The binder covered a largely nonpolar face of glycine cleavage system protein H from Nocardia, made of several strands and their neighbouring loops, with an arginine at one edge and an aspartate at another. It was a 68-residue minibinder that met this surface through its first and third helices and a loop. All structures and changes in binding described here came from computation, and none was measured.

Target sequence: MQVHQLPIDRAYTGKHLWVALAPGEGFADSPLRVGLTAAAVPDRAVAALRLPPIRSIVDAGVACGAVRMADGSEFAIHAPIGGLVTIHNAAALEQPELLAQDPFHAGWLFAVLPAPGSSSDGLLTHTRYLEELRTVTR

Starting binder sequence: GVSYRAKMRVYSALRAYLEQFPDVFSPRDLRKYRRALREFERDPEGGYPRLHRANQRAIRALHEAARR

Predicted complex (target, then binder):
């Protein structure tokens, strides 16, 4: 069993996504990388990845893509923030196993340029996300 | 505040992304943006306000275009 240390320089959602945004920071005027936490893809083979189209708009909390596991099961990617999809991680599309092998670094999914006037208020801190993981794993 | 290198990485990536949208940004728009980025590179504190305003305008234009 492999345990990934949760980075403290991320914000999180309850659907096991992270945003490359340090705690206490507001959105910068720049694209932010997003990805899945290790809890989303526990030690199982990821078979395929479907990402929202580049230049499309995603909305916070809304399904915008999917992950298919080798056993045929599938789960939705719920955008952690709203905005414009700017770029995909081509390496993750070519090698979806990166999502399980290195979820917090090489396994990022896509970048989002936050919508004008949006805020990070709906995101969880590292500590709050850990608390949510603890309640699930009891 | 935020480290110069972190800001440079982010703004350089945004510059490269803006170049993919000739339907939204003219060559003149991109030249202005590149100039602002170079000025920020030479003088981070003095150049940041101009780069920030250029970013705000570009971000608004991208979102408006994507909604069409």
């Amino acid at each position: 069993m492999q345990v990934h240390q949760l980075p403290i320089d991320r914000a999180y959602t309850g659907k096991h996504l992270w945003v490359a945004l340090a705690p206490g920071e507001g959105f910068a005027d720049s694209p932010l990388r997003v990805g899945l936490t290790a809890a989303a893809v526990p030690d199982r083979a990821v078979a395929a990845l479907r990402l929202p189209p580049i230049r499309s708009i995603v909305d916070a909390g809304v399904a915008c893509g999917a992950v298919r596991m080798a056993d045929g099961s599938e789960f939705a990617i719920h955008a952690p923030i709203g905005g414009l999809v700017t770029i995909h991680n081509a390496a993750a599309l070519e090698q979806p196993e990166l999502l399980a092998q290195d979820p917090f670094h090489a396994g990022w999914l896509f970048a989002v340029l936050p919508a004008p006037g949006s805020s990070s208020d709906g995101l969880l801190t590292h500590t709050r996300y850990l608390e949510e993981l603890r309640t699930v794993t009891r | 505040g935020v480290s110069y290198r972190a800001k440079m990485r982010v703004y350089s990536a945004l510059r490269a992304y803006l170049e993919q949208f000739p339907d939204v940004f003219s060559p003149r728009d991109l030249r202005k943006y590149r100039r602002a980025l170079r000025e920020f590179e030479r003088d981070p504190e003095g150049g940041y306000p101009r780069l920030h305003r250029a970013n705000q305008r570009a971000i608004r234009a991208l979102h408006e275009a994507a909604r069409r």

In the starting model, V10, L14 and Y17 of the binder's helix 1 rested on target S30, P31 and T86, respectively. In the binder's loop, F21 lay against target R55 and D23 formed a salt bridge with it. Helix 3 gathered H52, N55, Q56 and I59 around target D29, while its L62, H63 and A66 lay over a patch that included target I57, L84 and L113. Each mutant was made from the best design so far and compared with it.

## Mutant 1: V10->T

V10->T, in helix 1, was predicted to boost binding greatly. The valine had rested against target S30, whereas the threonine formed a hydrogen bond with target D29. Threonine is close to valine in shape but replaces a methyl with a hydroxyl, which plausibly suited this polar loop.

Contacts also shifted elsewhere. Binder A13 met target S30, F21 reached target I54, Y17 moved from target T86 to L113, and H52 gave up its hydrogen bond to target D29. The gain may therefore have owed as much to a reseated binder as to the new bond. This mutant became the best design so far.

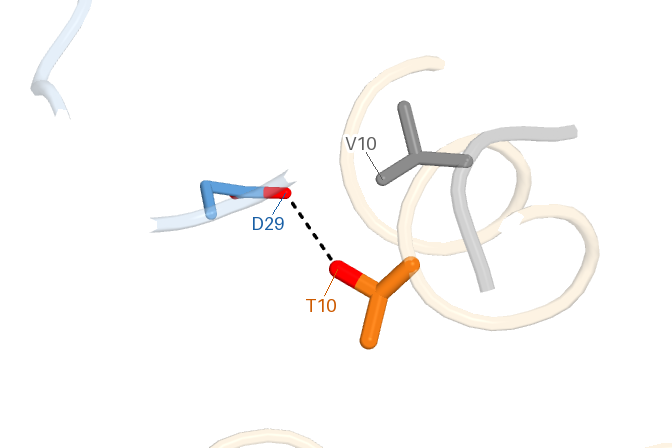
V10->T beside target D29, with the old binder laid onto the new pose, the old side chain in gray, the new one in orange and the target in blue. The close-ups each come from a single predicted structure, whose polar contacts are dashed; a bond that most other predictions lack is treated as absent in the text.

## Mutant 2: Q20->N

Shortening a helix 1 side chain with Q20->N was predicted to diminish binding. The glutamine had only grazed target R55, T86 and I87. The asparagine lay against target I54 and hydrogen-bonded to the backbone of T86, while its own backbone bonded to R55.

Binder A16, Y17 and F21 picked up contacts with target I87, T86 and L84, respectively. However, A13 left target S30, Y17 left L113, and N55 lost a hydrogen bond to the backbone of D29. The local gains apparently did not repay those losses, and Q20 was kept.

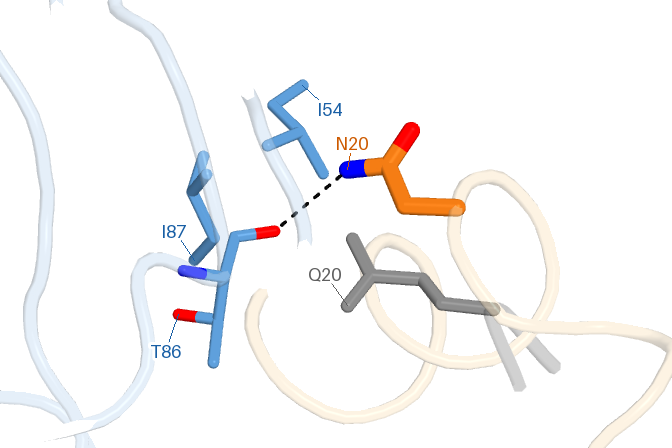
Q20->N with target I54, T86 and I87.

## Mutant 3: I59->N

With I59->N in helix 3, predicted binding stayed about the same. The isoleucine had touched target D29, L113 and P116. The asparagine kept the L113 contact, lost P116 and hydrogen-bonded to the backbone of D29. At this border between polar and nonpolar surface, the bond may have offset the lost packing. The substitution was not carried forward.

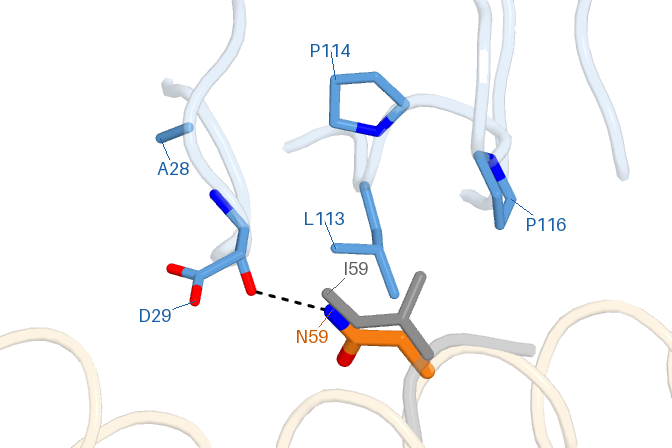
I59->N among target A28, D29, L113, P114 and P116.

## Mutant 4: H63->M

The helix 3 substitution H63->M was predicted to diminish binding. The histidine had lain against target L84, L113, A115 and P116, with hydrogen bonds to the backbones of L113 and A115. Methionine still touched L84, L113 and P116, but lost A115 and the bonds. Its flexible chain seemingly offered no extra packing in return, so H63 stayed.

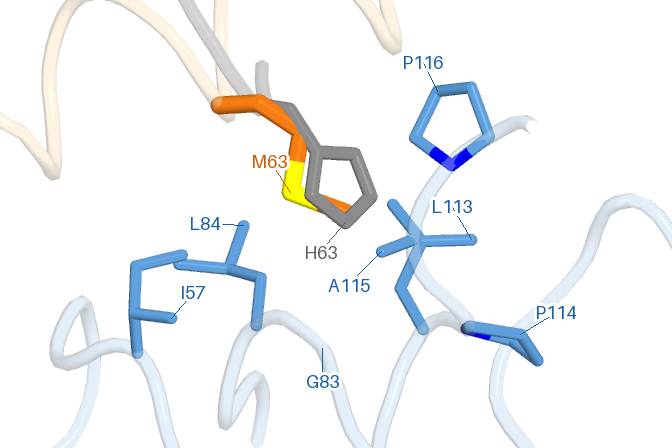
H63->M with target I57, G83, L84 and L113 through P116.

## Mutant 5: L62->Y

A large drop in binding was predicted for L62->Y, also in helix 3. The leucine had made only light contact with target L84 and L113. With tyrosine, the binder could not be placed reliably on the target, so its contacts could not be interpreted. The long, rigid side chain may not have fitted where leucine did. The mutant was discarded.

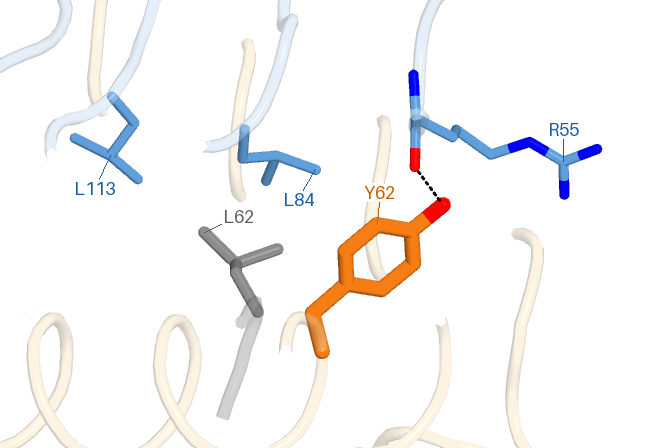
L62->Y near target R55, L84 and L113.

## Mutant 6: H63->F

H63->F was predicted to boost binding. Phenylalanine kept the histidine's packing against target L84, L113, A115 and P116 and extended it to I57 and G83. It could not make the histidine's hydrogen bonds, and elsewhere binder Y17 lost target L113 and I59 lost target P116.

Since methionine had also given up those bonds and fared worse, the patch seemed to reward a broad, flat ring more than nonpolar character alone. This mutant became the best design so far, carrying V10->T + H63->F.

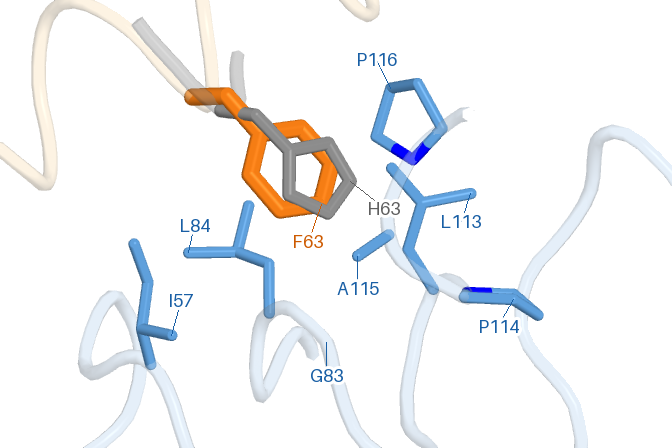
H63->F over target I57, G83, L84 and L113 through P116.

## Mutant 7: L62->M

Binding was predicted to diminish with L62->M. In the best design so far, the leucine sat against target L84, whereas the methionine only brushed L84 and L113. The two are similar in size, which suggested that leucine's branched shape mattered. L62 was retained.

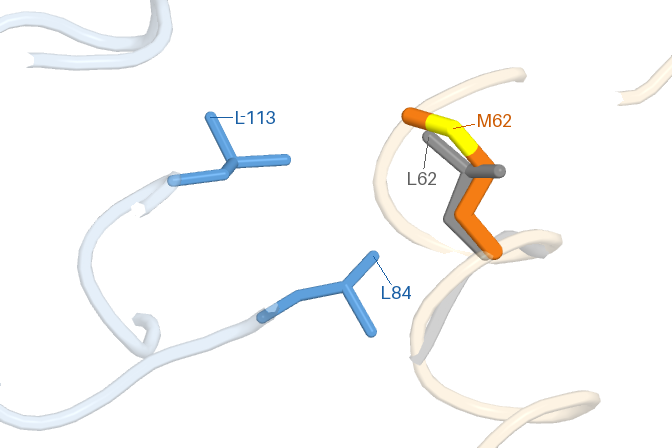
L62->M next to target L84 and L113.

## Mutant 8: A16->F

Placing a ring on helix 1 with A16->F was predicted to boost binding. The alanine had made no consistent contact with the target. Phenylalanine reached target T86 and I87, and binder Y17 regained its contact with target L113. The ring probably covered strand surface that a methyl group was too short to reach. The substitution joined V10->T + H63->F in the best design so far.

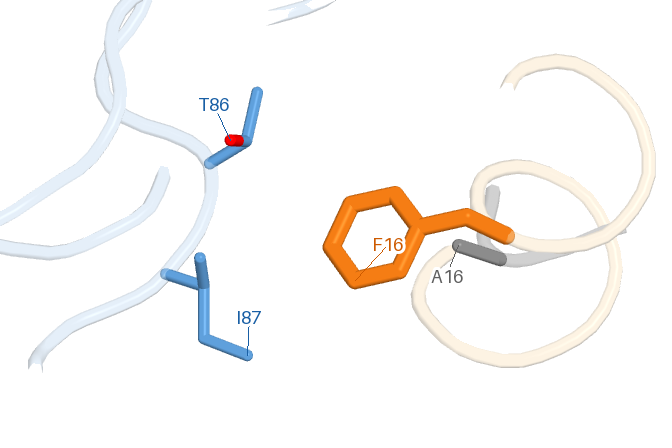
A16->F with target T86 and I87.

## Mutant 9: H52->Y

H52->Y, in helix 3, left predicted binding essentially unchanged. Histidine and tyrosine both only skimmed target D29, so the larger ring appeared to find nothing more to engage. H52 was kept.

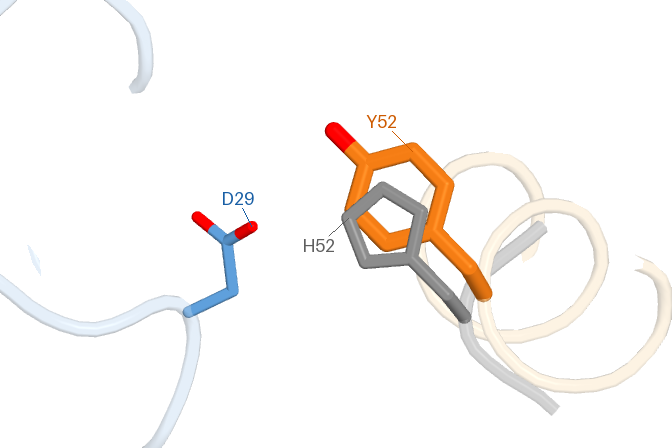
H52->Y near target D29.

## Mutant 10: S12->N

No appreciable change in binding was predicted for S12->N in helix 1. Neither side chain made lasting contact with the target, consistent with a polar exchange away from the interface. The serine remained.

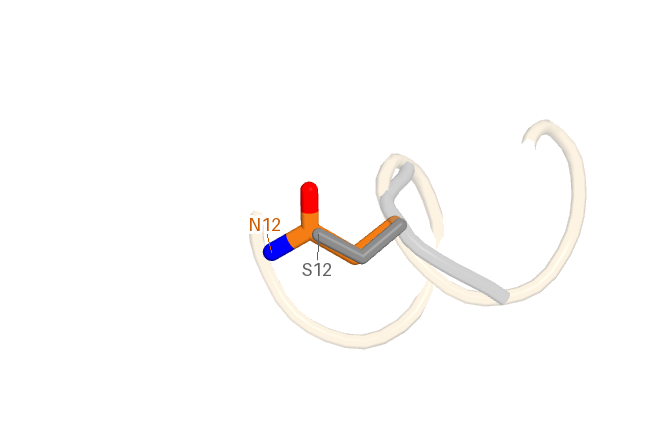
S12->N, with no target residue close enough to be shown.

## Mutant 11: E64->D

The prediction for E64->D in helix 3 was that binding would hold about level. The substitution shortened the side chain and preserved its charge, and neither residue steadily touched the target, despite being next to binder F63. It was not adopted.

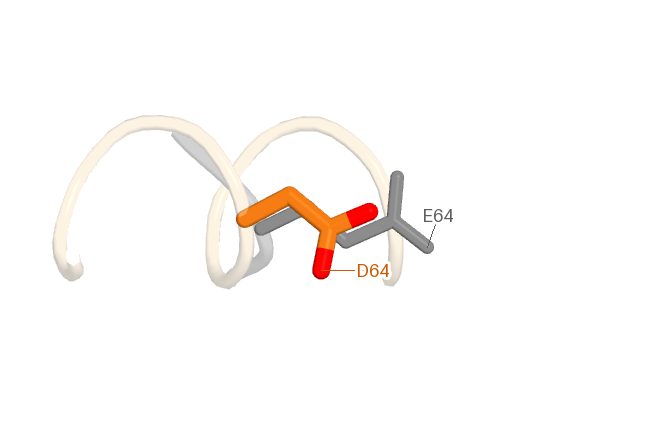
E64->D, with no target residue within drawing distance.

## Mutant 12: F16->W

Enlarging the helix 1 ring with F16->W was predicted to diminish binding. Phenylalanine had covered target T86 and I87, but tryptophan held only I87. Binder Y17 also lost target L113, and F63 lost target I57. The bulkier ring may have nudged the binder off its seat, loosening contacts on both helices. F16 stayed.

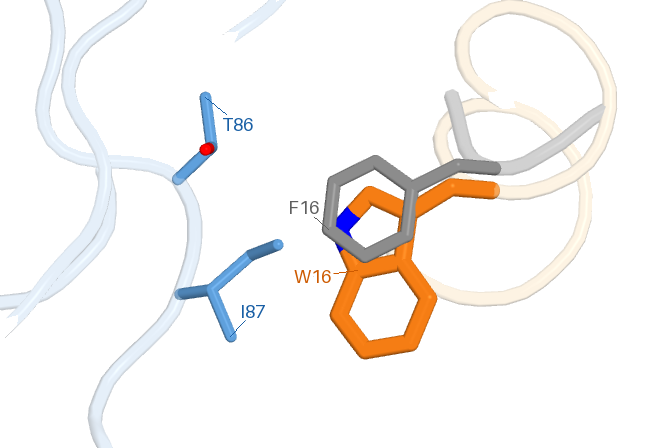
F16->W with target T86 and I87.

## Mutant 13: F21->V

F21->V, in the binder's loop, was predicted to diminish binding sharply. The phenylalanine had spanned target I54, R55 and T86. Valine reached only R55, and binder Y17 came away from target L113. A short side chain probably could not bridge these strand and loop residues as the ring had, and F21 was kept.

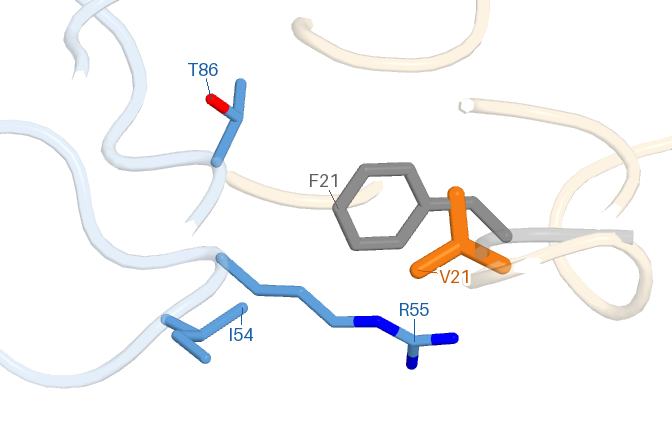
F21->V against target I54, R55 and T86.

## Mutant 14: I59->M

For I59->M, the prediction was diminished binding. Both residues touched target D29 and L113, although binder Y17 lost its contact with L113 in the mutant. The contacts at position 59 itself did not explain the drop. Because the compact asparagine had been tolerated earlier, methionine's extra length may have been the problem. The isoleucine was retained.

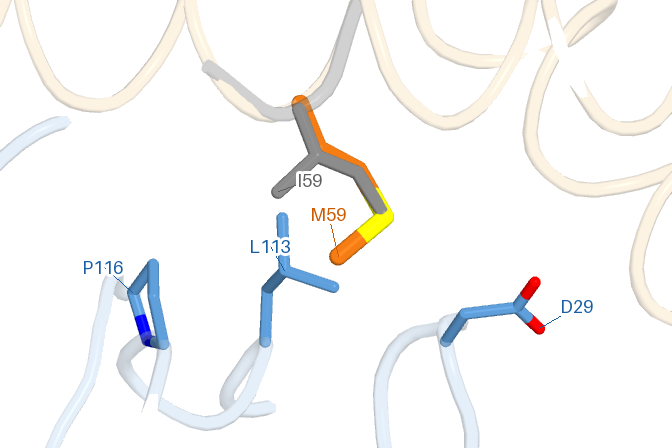
I59->M with target D29, L113 and P116.

## Mutant 15: L62->V

L62->V was predicted to diminish binding greatly. Valine touched target L84 just as leucine had, and binder F21 gained a contact with L84, so the contacts did not account for the loss. Valine is shorter and less favorable in a helix, and it may have supported the binder's own fold less well. The mutant was dropped.

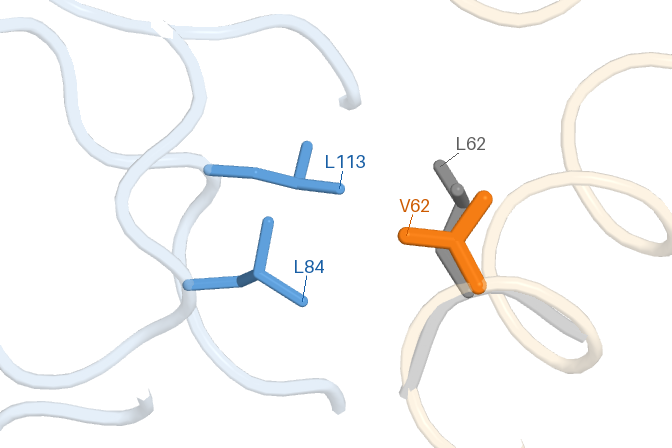
L62->V beside target L84 and L113.

## Mutant 16: L62->G

Removing the side chain with L62->G was also predicted to diminish binding severely. The leucine's contact with target L84 had no counterpart that could be assessed, because the mutant gave no dependable bound model. Glycine offers no side chain for packing and tends to destabilize helices. With larger, smaller and similarly sized replacements all faring worse, the position appeared to need leucine's particular shape, and L62 stayed.

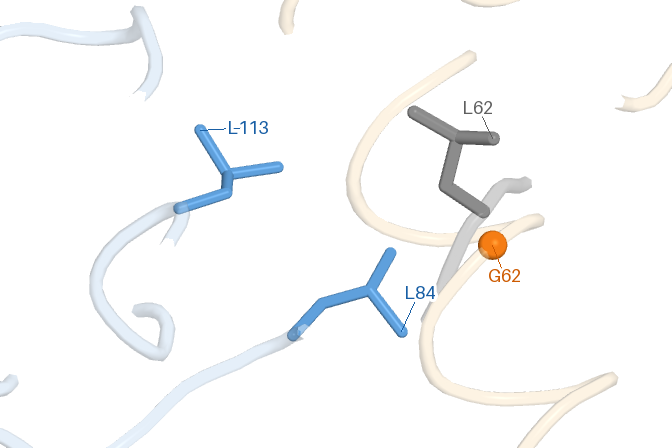
L62->G with target L84 and L113.

## Mutant 17: N55->Y

Predicted binding fell steeply with N55->Y in helix 3. The asparagine had hydrogen-bonded to the backbone of target D29. Tyrosine also made such a bond and leaned against D29 as well. However, binder I59 lost target D29, A13 lost target S30, and Y17 shifted from target L113 to T86. The ring probably crowded the target loop and displaced its neighbours, so N55 was kept.

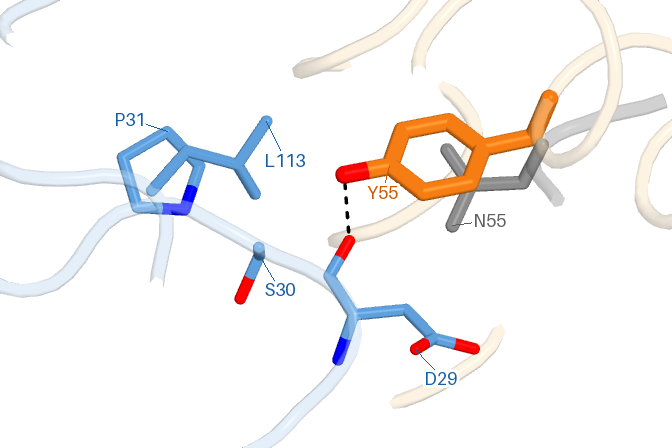
N55->Y with target D29, S30, P31 and L113.

## Mutant 18: Q20->D

Q20->D was predicted to make little difference to binding. Glutamine and aspartate both made only glancing contact with target R55, and the added negative charge formed no salt bridge with it. Unlike asparagine earlier, aspartate came with no rearrangement of other contacts, which may be why it was tolerated. Q20 remained.

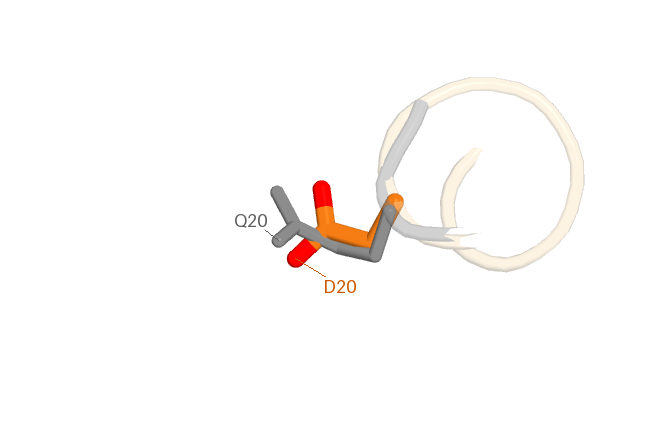
Q20->D, with no target residue near enough to appear.

## The final design

The best design overall carried V10->T + A16->F + H63->F. It was predicted to bind far better than the starting design, and its interface was modelled with confidence.

Final binder sequence: GVSYRAKMRTYSALRFYLEQFPDVFSPRDLRKYRRALREFERDPEGGYPRLHRANQRAIRALFEAARR

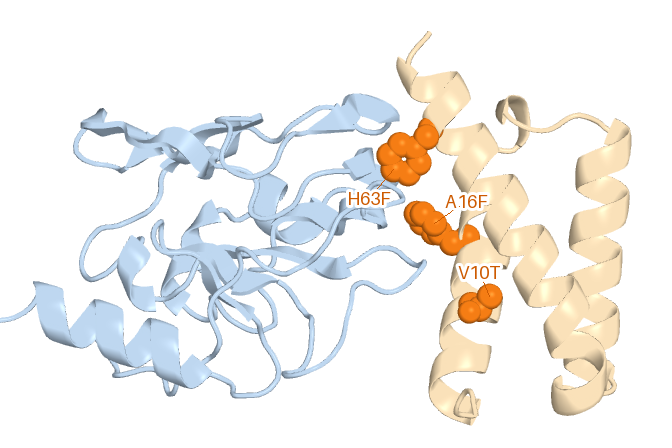
The whole final complex, with the target in pale blue, the binder in pale orange and the side chains that differ from the start as orange spheres.

## What the target wanted from a binder

The predictions favored phenylalanine at three binder positions: F63 over target I57, G83, L84, L113, A115 and P116, F16 on target T86 and I87, and F21 across target I54, R55 and T86. They also favored leucine at 62, against target L84, where every replacement tried did worse. In the final model, binder Y17 added packing on target P31 and L113, A13 on S30 and A66 on I57, and D23 kept its salt bridge with R55, though these positions were never varied.

Around target D29, the predictions favored modestly sized side chains, with binder N55 and Q56 supplying hydrogen bonds and either isoleucine or asparagine serving at 59. Threonine at 10 brought a large predicted gain, although its bond to D29 was not among the final model's contacts.

The choices to avoid were tryptophan at 16, tyrosine at 55, valine at 21, asparagine at 20, and methionine at 59, 62 or 63, along with tyrosine, valine or glycine at 62. The substitutions tried at 12, 52 and 64 mattered little. Overall, the predictions favored side chains that covered the target's nonpolar surface while leaving the rest of the binder well seated.